The target is a BFN domain-containing protein from Thermoprotei.

Target sequence: MTKKENGEYLRVVEVEAYVLPGNPSTPVIMLKLEEDKELTLYYVPYEIVEAINLMGGVDLSIKKIIGRDRESIFDLLASHEDIKNLLSQDLEKVVIDELDIETGLFTAKVFFTDGKNRVVRRMIPSHAVFLAVMSGKPIFVKKKLAETQNYRA

Starting binder sequence: MSRRERYRRKFEEAFEFGGEDSAEDVVRFYQMIAAINYARLELEEALEEGDREATIFWAKALARALRKRENFLEFVRRRYGDDFVEFLLRFR

The two are predicted to dock like this:
Amino acid sequence: MTKKENGEYLRVVEVEAYVLPGNPSTPVIMLKLEEDKELTLYYVPYEIVEAINLMGGVDLSIKKIIGRDRESIFDLLASHEDIKNLLSQDLEKVVIDELDIETGLFTAKVFFTDGKNRVVRRMIPSHAVFLAVMSGKPIFVKKKLAETQNYRA
Amino acid sequence: MSRRERYRRKFEEAFEFGGEDSAEDVVRFYQMIAAINYARLELEEALEEGDREATIFWAKALARALRKRENFLEFVRRRYGDDFVEFLLRFR
Repeated sequence: MTKKENGEYLRVVEVEAYVLPGNPSTPVIMLKLEEDKELTLYYVPYEIVEAINLMGGVDLSIKKIIGRDRESIFDLLASHEDIKNLLSQDLEKVVIDELDIETGLFTAKVFFTDGKNRVVRRMIPSHAVFLAVMSGKPIFVKKKLAETQNYRA
Repeated sequence: MSRRERYRRKFEEAFEFGGEDSAEDVVRFYQMIAAINYARLELEEALEEGDREATIFWAKALARALRKRENFLEFVRRRYGDDFVEFLLRFR
């Protein structure tokens, strides 16, 4: 029995982070994929949503007006050129490839390499996505996982 | 309509039936549907490969996921009413 892993990944072509209405509201990251598919991550940290939008050039002036211009750790990391350069050298890619069907939680793998050795870390997907966006590195989603949210549409 | 706008509208529509506190239950329903879909896909693959152990595992997983959804829909009906259940079922 052969393993069916060839061609089983879709590249993320766009990352959108925003907050859906509710009480409490629902912060999300929507991953637009190849083949006009998507994967949405729910209940991501608000601070990651804000940091991703800041990196994308979204004006946070209203935040300053109401005295909420305090930086999160993600804002700090995203603005630190030495850290971004180090990460860009070592981070190869992010792959979202696991779903725990009992909890509904996805897991990402973050691949680090120096050209000879490779280290893989399992991470919370929103954090992994943040690292990839910060460093300009590609994100992939296992096609089967994308199909769980696109199966009926 | 953009995907972002479609999601926003779905959550706003949920508030019309289930109130502002319904957002968490909408996400929970999405997660249940994803689990069901994943178990179905894994079961289909196990059947195609003739993997008896995986077939049994995923058949049991699918049965549990379907029971969880039915129990959840009963809870939602009691909490929010039949109209919200109808709304959730449109997500399919």

All structures and changes in binding described here come from computation, not experiment.

What happens when the starting binder changes R to H at position 3, E to V at 12, A to F at 35 and K to N at 68? R3, in helix 1, forms salt bridges with target D36 and E38, and A35, in helix 2, rests against target I101. E12 and K68 only graze target P21 and E102.

Result: The design is predicted to bind much worse, and the start remains the current lead. No reliable pose emerges. Phenylalanine may crowd target I101, but any of the substitutions could be responsible.

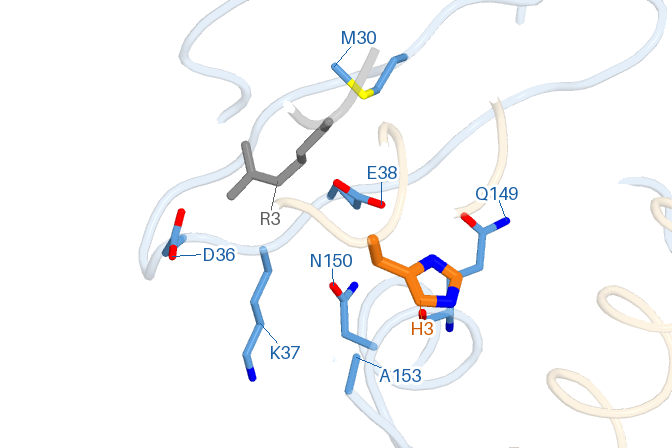
R to H at 3, overlaid on the earlier pose near target D36 and E38, with the old side chain gray, the new one orange and target residues blue. Each close-up shows one of several predicted models, with close polar atoms joined by dashes; the description keeps to bonds found in a majority of the models.

How does the binder fare with R to Y at position 8, F to L at 11 and R to P at 92? In helix 1, R8 lies against target P21 and F11 against target L20, P21 and T26. The terminal R92 hydrogen-bonds through its backbone to target R152.

Result: Predicted binding is much worse, and the modelled placement is uncertain. Leucine may cover the largely nonpolar patch less well than a phenyl ring, though it is not tested alone.

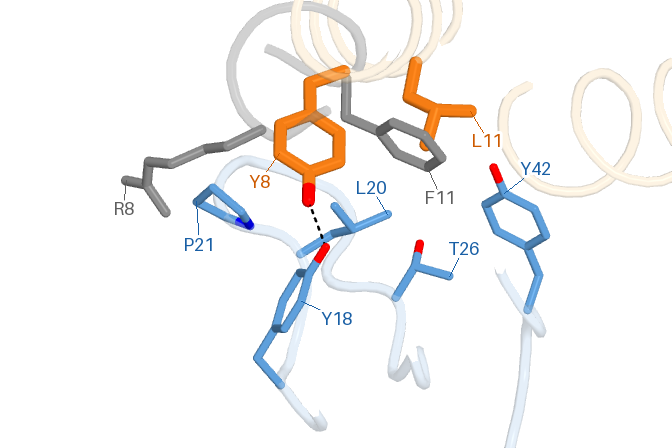
F to L at 11 and R to Y at 8, beside target L20, P21 and T26.

What about R to H at position 3 with E to Q at 24? R3 pairs with target D36 and E38, while E24, in helix 2, brushes target Y43.

Result: This pair is predicted to bind much worse, with no dependable pose. Histidine is shorter than arginine and mostly uncharged, so it may suit the acidic patch poorly, but its effect cannot be separated from the glutamine's.

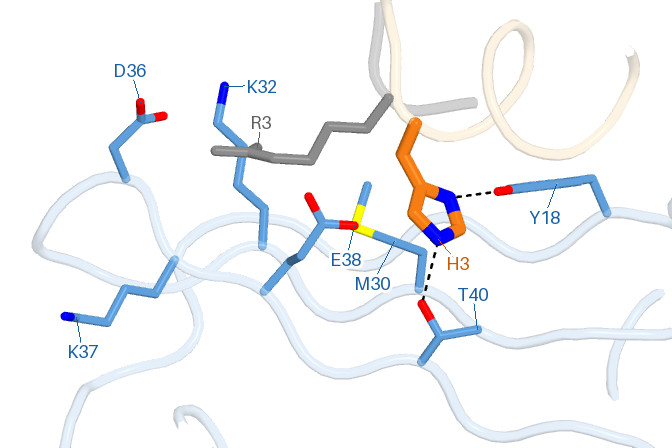
R to H at 3, near target M30, D36 and E38.

What follows from R to Y at position 4, F to Y at 11, F to S at 15 and A to Y at 23? R4 lies on target Y18, F11 on target L20, P21 and T26, and F15 on target P21 and G22. A23 skims the same loop.

Result: The design is predicted to bind worse than the current lead. Y4 adds contact with target L20, but Y11 keeps only L20, S15 has no lasting contact and Y23 merely grazes target P21. Binder R3 also loses target D36. Reduced coverage of the loop plausibly outweighs the gain.

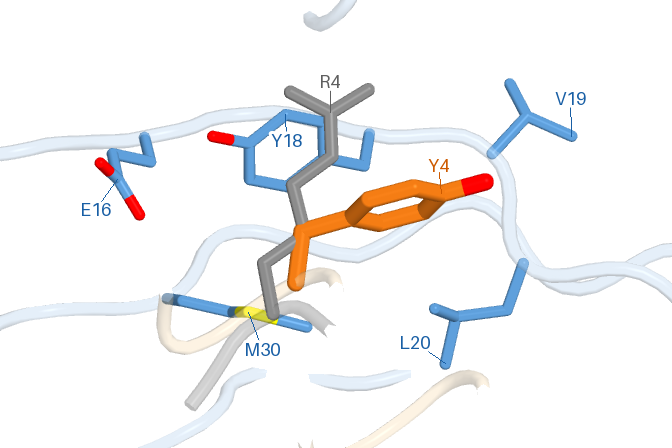
R to Y at 4, beside target Y18 and L20.

What do E to Q at position 20 and F to L at 91 do? E20, early in helix 2, shares a backbone hydrogen bond with target N23. F91, in helix 4, has no regular contact with the target.

Result: Binding is predicted to be much worse. Q20 lies against target N23 and P24 and hydrogen-bonds to the P24 backbone, while L91 stays off the interface. These contacts do not explain the decline.

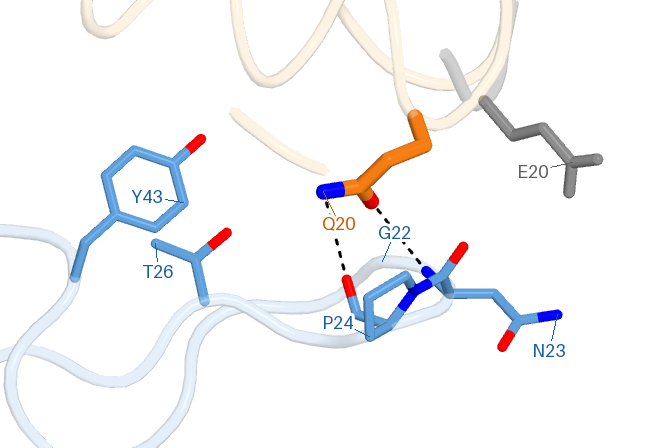
E to Q at 20, near target N23 and P24, with the old binder overlaid on the new pose.

How do E to D at position 12 and Y to F at 30 affect the binder? E12, in helix 1, lightly touches target P21, and Y30, in helix 2, just reaches target Y42.

Result: The prediction is for much worse binding, without a trustworthy pose. Such light contacts offer little explanation. Aspartate favors helices less than glutamate does, which could matter.

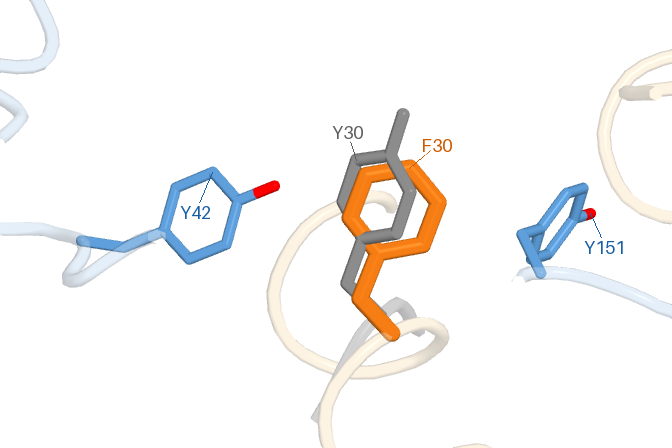
Y to F at 30, near target Y42 and Y151.

What comes of R to E at position 8 and E to D at 45? R8 sits against target P21, and E45, in helix 2, forms a salt bridge with target K144.

Result: This design is predicted to bind better and becomes the current lead, carrying both substitutions forward. E8 and D45 keep the same partners. Elsewhere, binder R4 gains a salt bridge with target E16, F15 reaches target N23 and A34 meets target T148. Replacing a positive charge in the arginine-rich first helix may help it settle, though either substitution could account for the gain.

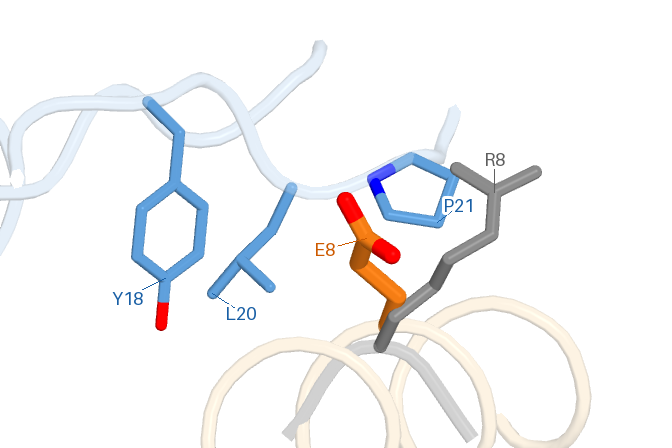
R to E at 8, beside target L20 and P21.

What if the binder takes Y to F at position 7, E to P at 8, Y to F at 38 and R to L at 92? Y7 touches target L20 and T40 and hydrogen-bonds to target E38, and E8 rests on target P21. Y38, in helix 2, lies among target L99, I101, K144, L145 and T148. R92 grazes target R152.

Result: The design is predicted to bind much worse, and its position on the target is unresolved. Proline lacks the backbone hydrogen that a helix needs, so disruption of helix 1 is a likely cause.

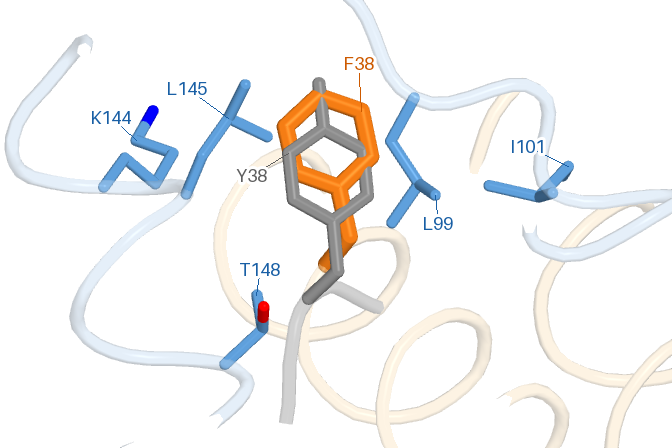
Y to F at 38, among target L99, I101, K144, L145 and T148.

What is the effect of Q to R at position 31, A to V at 35 and Y to L at 38, all in helix 2? Q31 brushes target G104, A35 touches target I101, and Y38 occupies the patch around target L99 and L145.

Result: Better binding is predicted, and all three substitutions pass into the current lead. R31 hydrogen-bonds to the backbone of target Y42 and lies along target G104 and L105. L38 gives up target I101, which V35 still touches and binder F57 and W58 now reach. Binder contacts with target Y151 disappear. The longer arginine and closer nonpolar packing around I101 may both contribute.

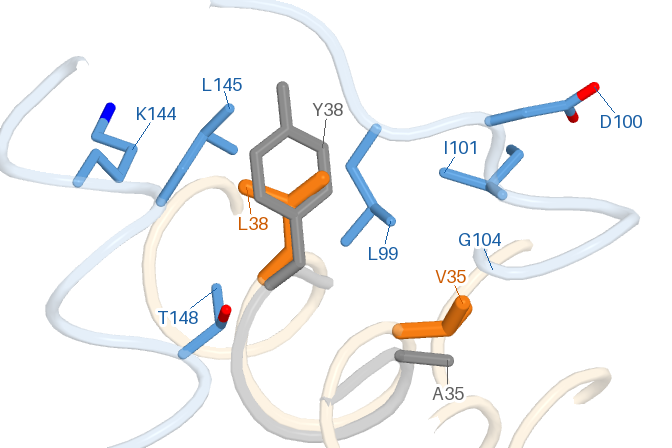
Y to L at 38 and A to V at 35, near target L99, I101 and L145.

Do R to N at position 64 and R to W at 92 make a difference? R64, in helix 3, forms a salt bridge with target E102, whereas R92 now has no lasting target contact.

Result: Predicted binding is about the same, so the current lead stays. Neither new residue holds on to the target, and contacts along helix 1 are reshuffled. The salt bridge appears dispensable, perhaps because water competes for such charges.

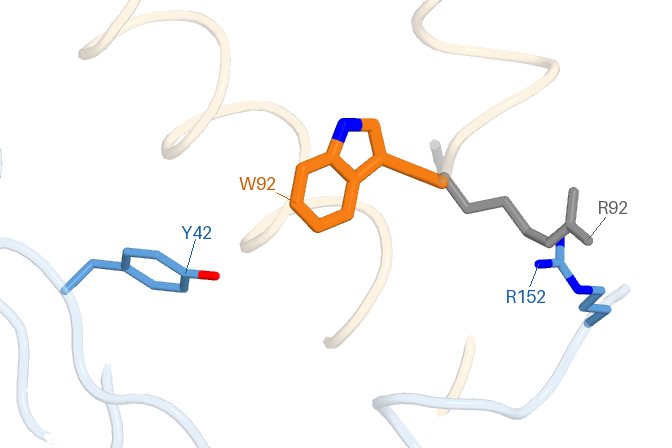
R to W at 92, with target Y42 and R152.

What happens with R to K at position 4 and F to L at 11? R4 pairs with target E16 and lies on target Y18. F11 spans target L20, P21, T26 and Y42.

Result: The design is predicted to bind much worse. K4 keeps target Y18 but loses the salt bridge, L11 retains only target L20, and binder Y7 loses target L20 and T40. As with the earlier designs replacing F11, this suggests that its ring helps seat helix 1, although the lysine may share the cost.

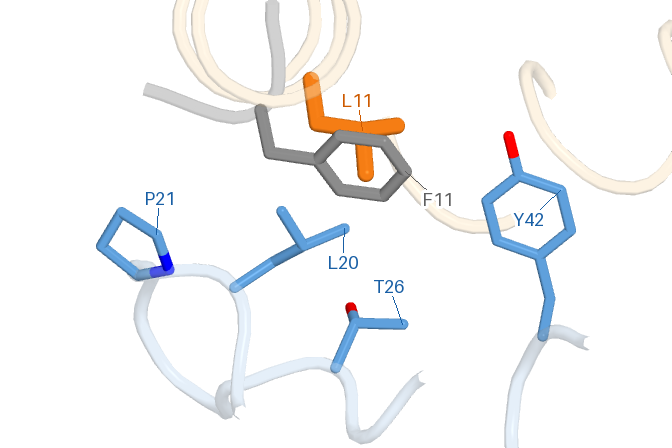
F to L at 11, beside target L20, P21, T26 and Y42.

How does the binder respond to R to E at position 3, E to D at 12, E to L at 20 and R to S at 40? R3 forms a salt bridge with target E38 and hydrogen-bonds to the target D36 backbone. E12 rests on target P21, E20 grazes target N23, and R40 has no regular partner on the target.

Result: Much worse binding is predicted. D12 keeps target P21, L20 meets target N23 and P24, and S40 stays clear. E3 touches target M30 but places its negative charge beside target E38, so repulsion probably contributes.

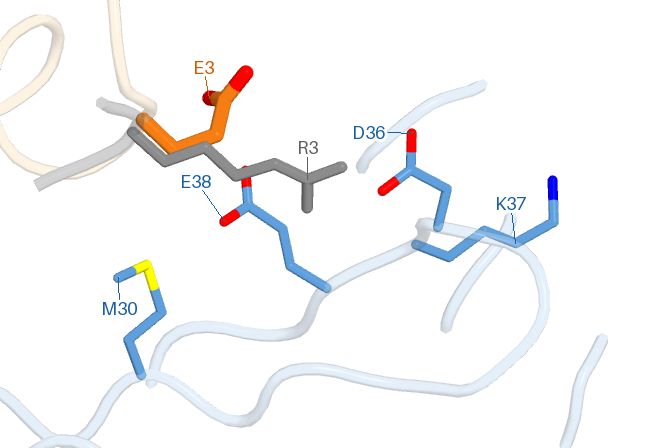
R to E at 3, near target M30, D36 and E38.

What about A to F at position 23, I to M at 36, L to M at 38 and R to K at 40, all in helix 2? A23 skims target T26 and Y43, and L38 contacts target L99, K144, L145 and T148. I36 and R40 make no sustained target contact.

Result: This combination is predicted to bind much worse. M38 keeps leucine's partners, M36 and K40 stay off the target, and F23 presses against target P21 and G22. Binder F11 and E12 lose target P21, and R4 loses target E16. The bulky ring may displace helix 1, consistent with the earlier design carrying tyrosine at 23.

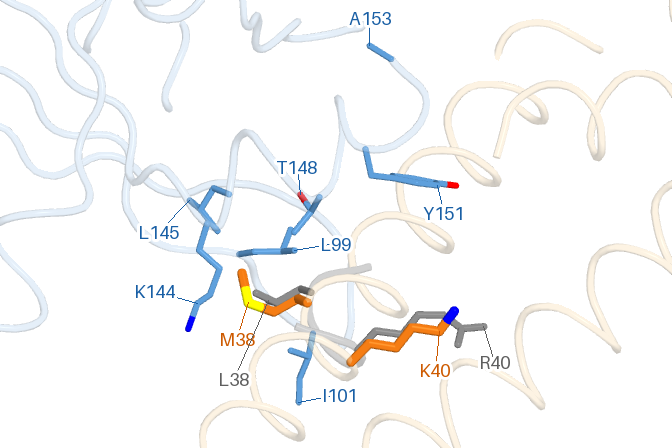
L to M at 38 and R to K at 40, near target L99, K144, L145 and T148.

What follows from Y to L at position 7, E to Q at 20, Y to I at 30 and R to E at 92? Y7 lies against target L20, M30 and E38 and hydrogen-bonds to target E38 and T40. E20 grazes target N23, Y30 touches target Y42, and R92 has no stable target contact.

Result: The design is predicted to bind better, and becomes the current lead with all four substitutions. L7 trades the hydrogen bonds for nonpolar packing on target L20 and Y42. I30 also lies on target Y42, Q20 meets target P24, and E92 remains free. The aliphatic residues may fit better around that tyrosine. Q20 also appeared in a design predicted to be much worse, so its own value is unclear.

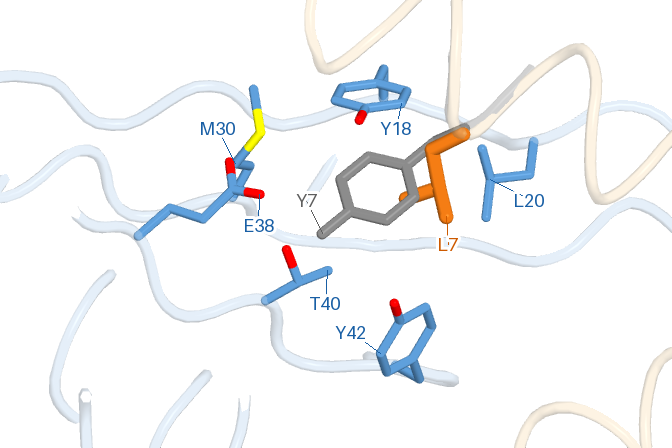
Y to L at 7, near target L20, E38, T40 and Y42.

What do L to Y at position 7, Q to D at 20, E to G at 24 and V to A at 35 do together? L7 touches target L20 and Y42, while Q20, E24 and V35 rest on target P24, Y43 and I101, respectively.

Result: Binding is predicted to be worse. Y7 regains a hydrogen bond to target E38 but leaves target L20 and Y42. D20 only brushes target N23, and G24 forms a backbone hydrogen bond with target Y43. A35 still touches target I101, but binder F57 no longer does. The added hydrogen bonds may not make up for lost packing, and glycine could loosen helix 2.

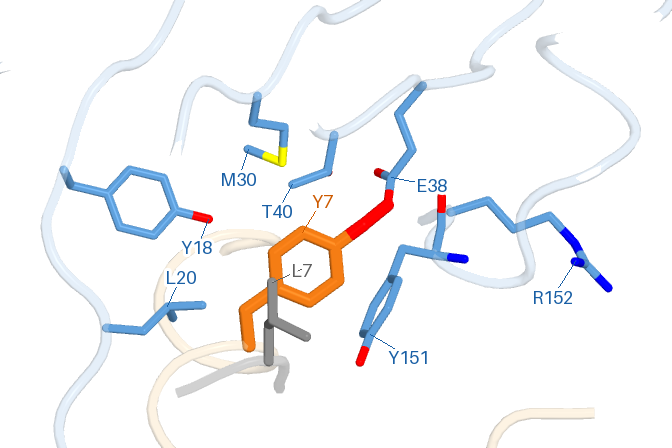
L to Y at 7, near target L20, M30 and E38.

How does the binder fare with E to G at position 12, L to E at 38 and E to Y at 42? E12 lies on target P21, L38 contacts target L99, K144 and L145, and E42 forms a salt bridge with target K144.

Result: The design is predicted to bind much worse, and no convincing pose is found. Likely costs include a charge against the target's leucines, the removal of a salt bridge and a flexible glycine in helix 1.

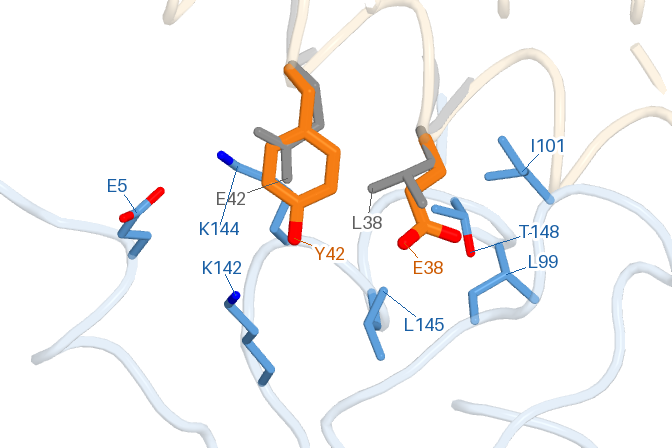
L to E at 38 and E to Y at 42, overlaid on the earlier pose near target L99, K144 and L145.

What comes of R to A at position 3, V to I at 35 and R to A at 64? R3 forms salt bridges with target D36 and E38, V35 touches target I101, and R64 now only grazes target E102.

Result: Predicted binding is essentially unchanged, and the current lead is kept. A3 touches only target M30, I35 reaches target G104 as well as I101, and A64 has no lasting contact. The R3 salt bridges seem nonessential here, unless the larger isoleucine offsets their loss.

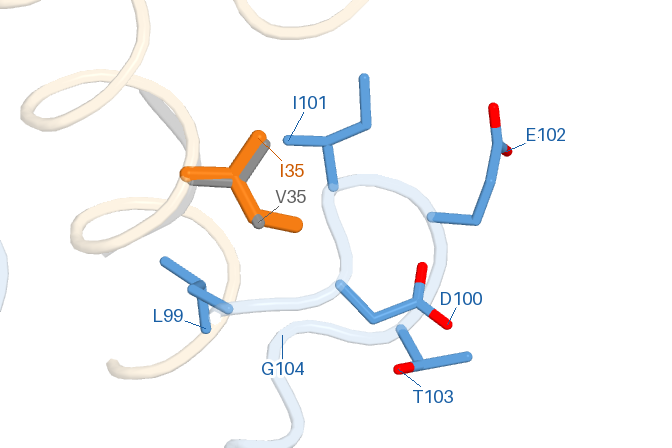
V to I at 35, beside target I101 and G104.

The best design overall is the current lead, which is predicted to bind much better than the start and has a confidently modelled interface. It carries L7, E8, Q20, I30, R31, V35, L38, D45 and E92.

Final binder sequence: MSRRERLERKFEEAFEFGGQDSAEDVVRFIRMIAVINLARLELEDALEEGDREATIFWAKALARALRKRENFLEFVRRRYGDDFVEFLLRFE

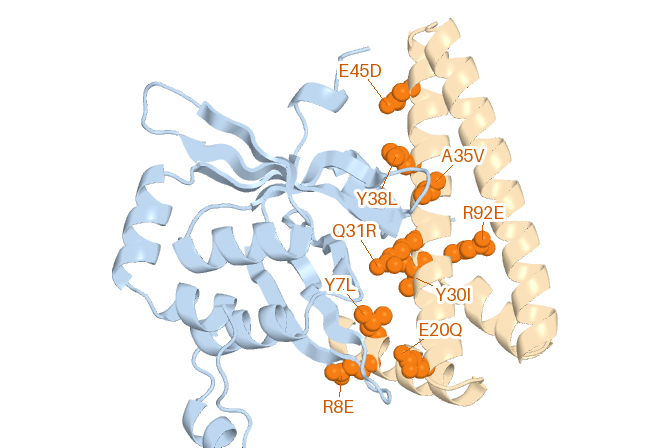
The final complex, with the target pale blue, the binder pale orange and side chains that differ from the start as orange spheres.

The predictions favor a binder whose first two helices cover two largely nonpolar patches, though no substitution is tested alone. Around target L20 and Y42, they favor leucine at binder position 7, phenylalanine at 11 and aliphatic residues at 27 and 30. Around target L99, I101 and L145, they favor valine or isoleucine at binder position 35 and leucine at 38, supported by binder F57 and W58.

Polar contacts complete the modelled interface. Binder R31 reaches the backbone of target Y42, R4 pairs with target E16, and acids at 42 and 45 pair with target K144. Binder position 3 accepts arginine or alanine, and position 64 appears to need no charge.

The predictions argue against histidine or glutamate at binder position 3, large rings at 23, a charge at 38, and proline or glycine within the contacting helices. They also favor keeping binder F11 and E12, since every design that replaces either is predicted to bind worse.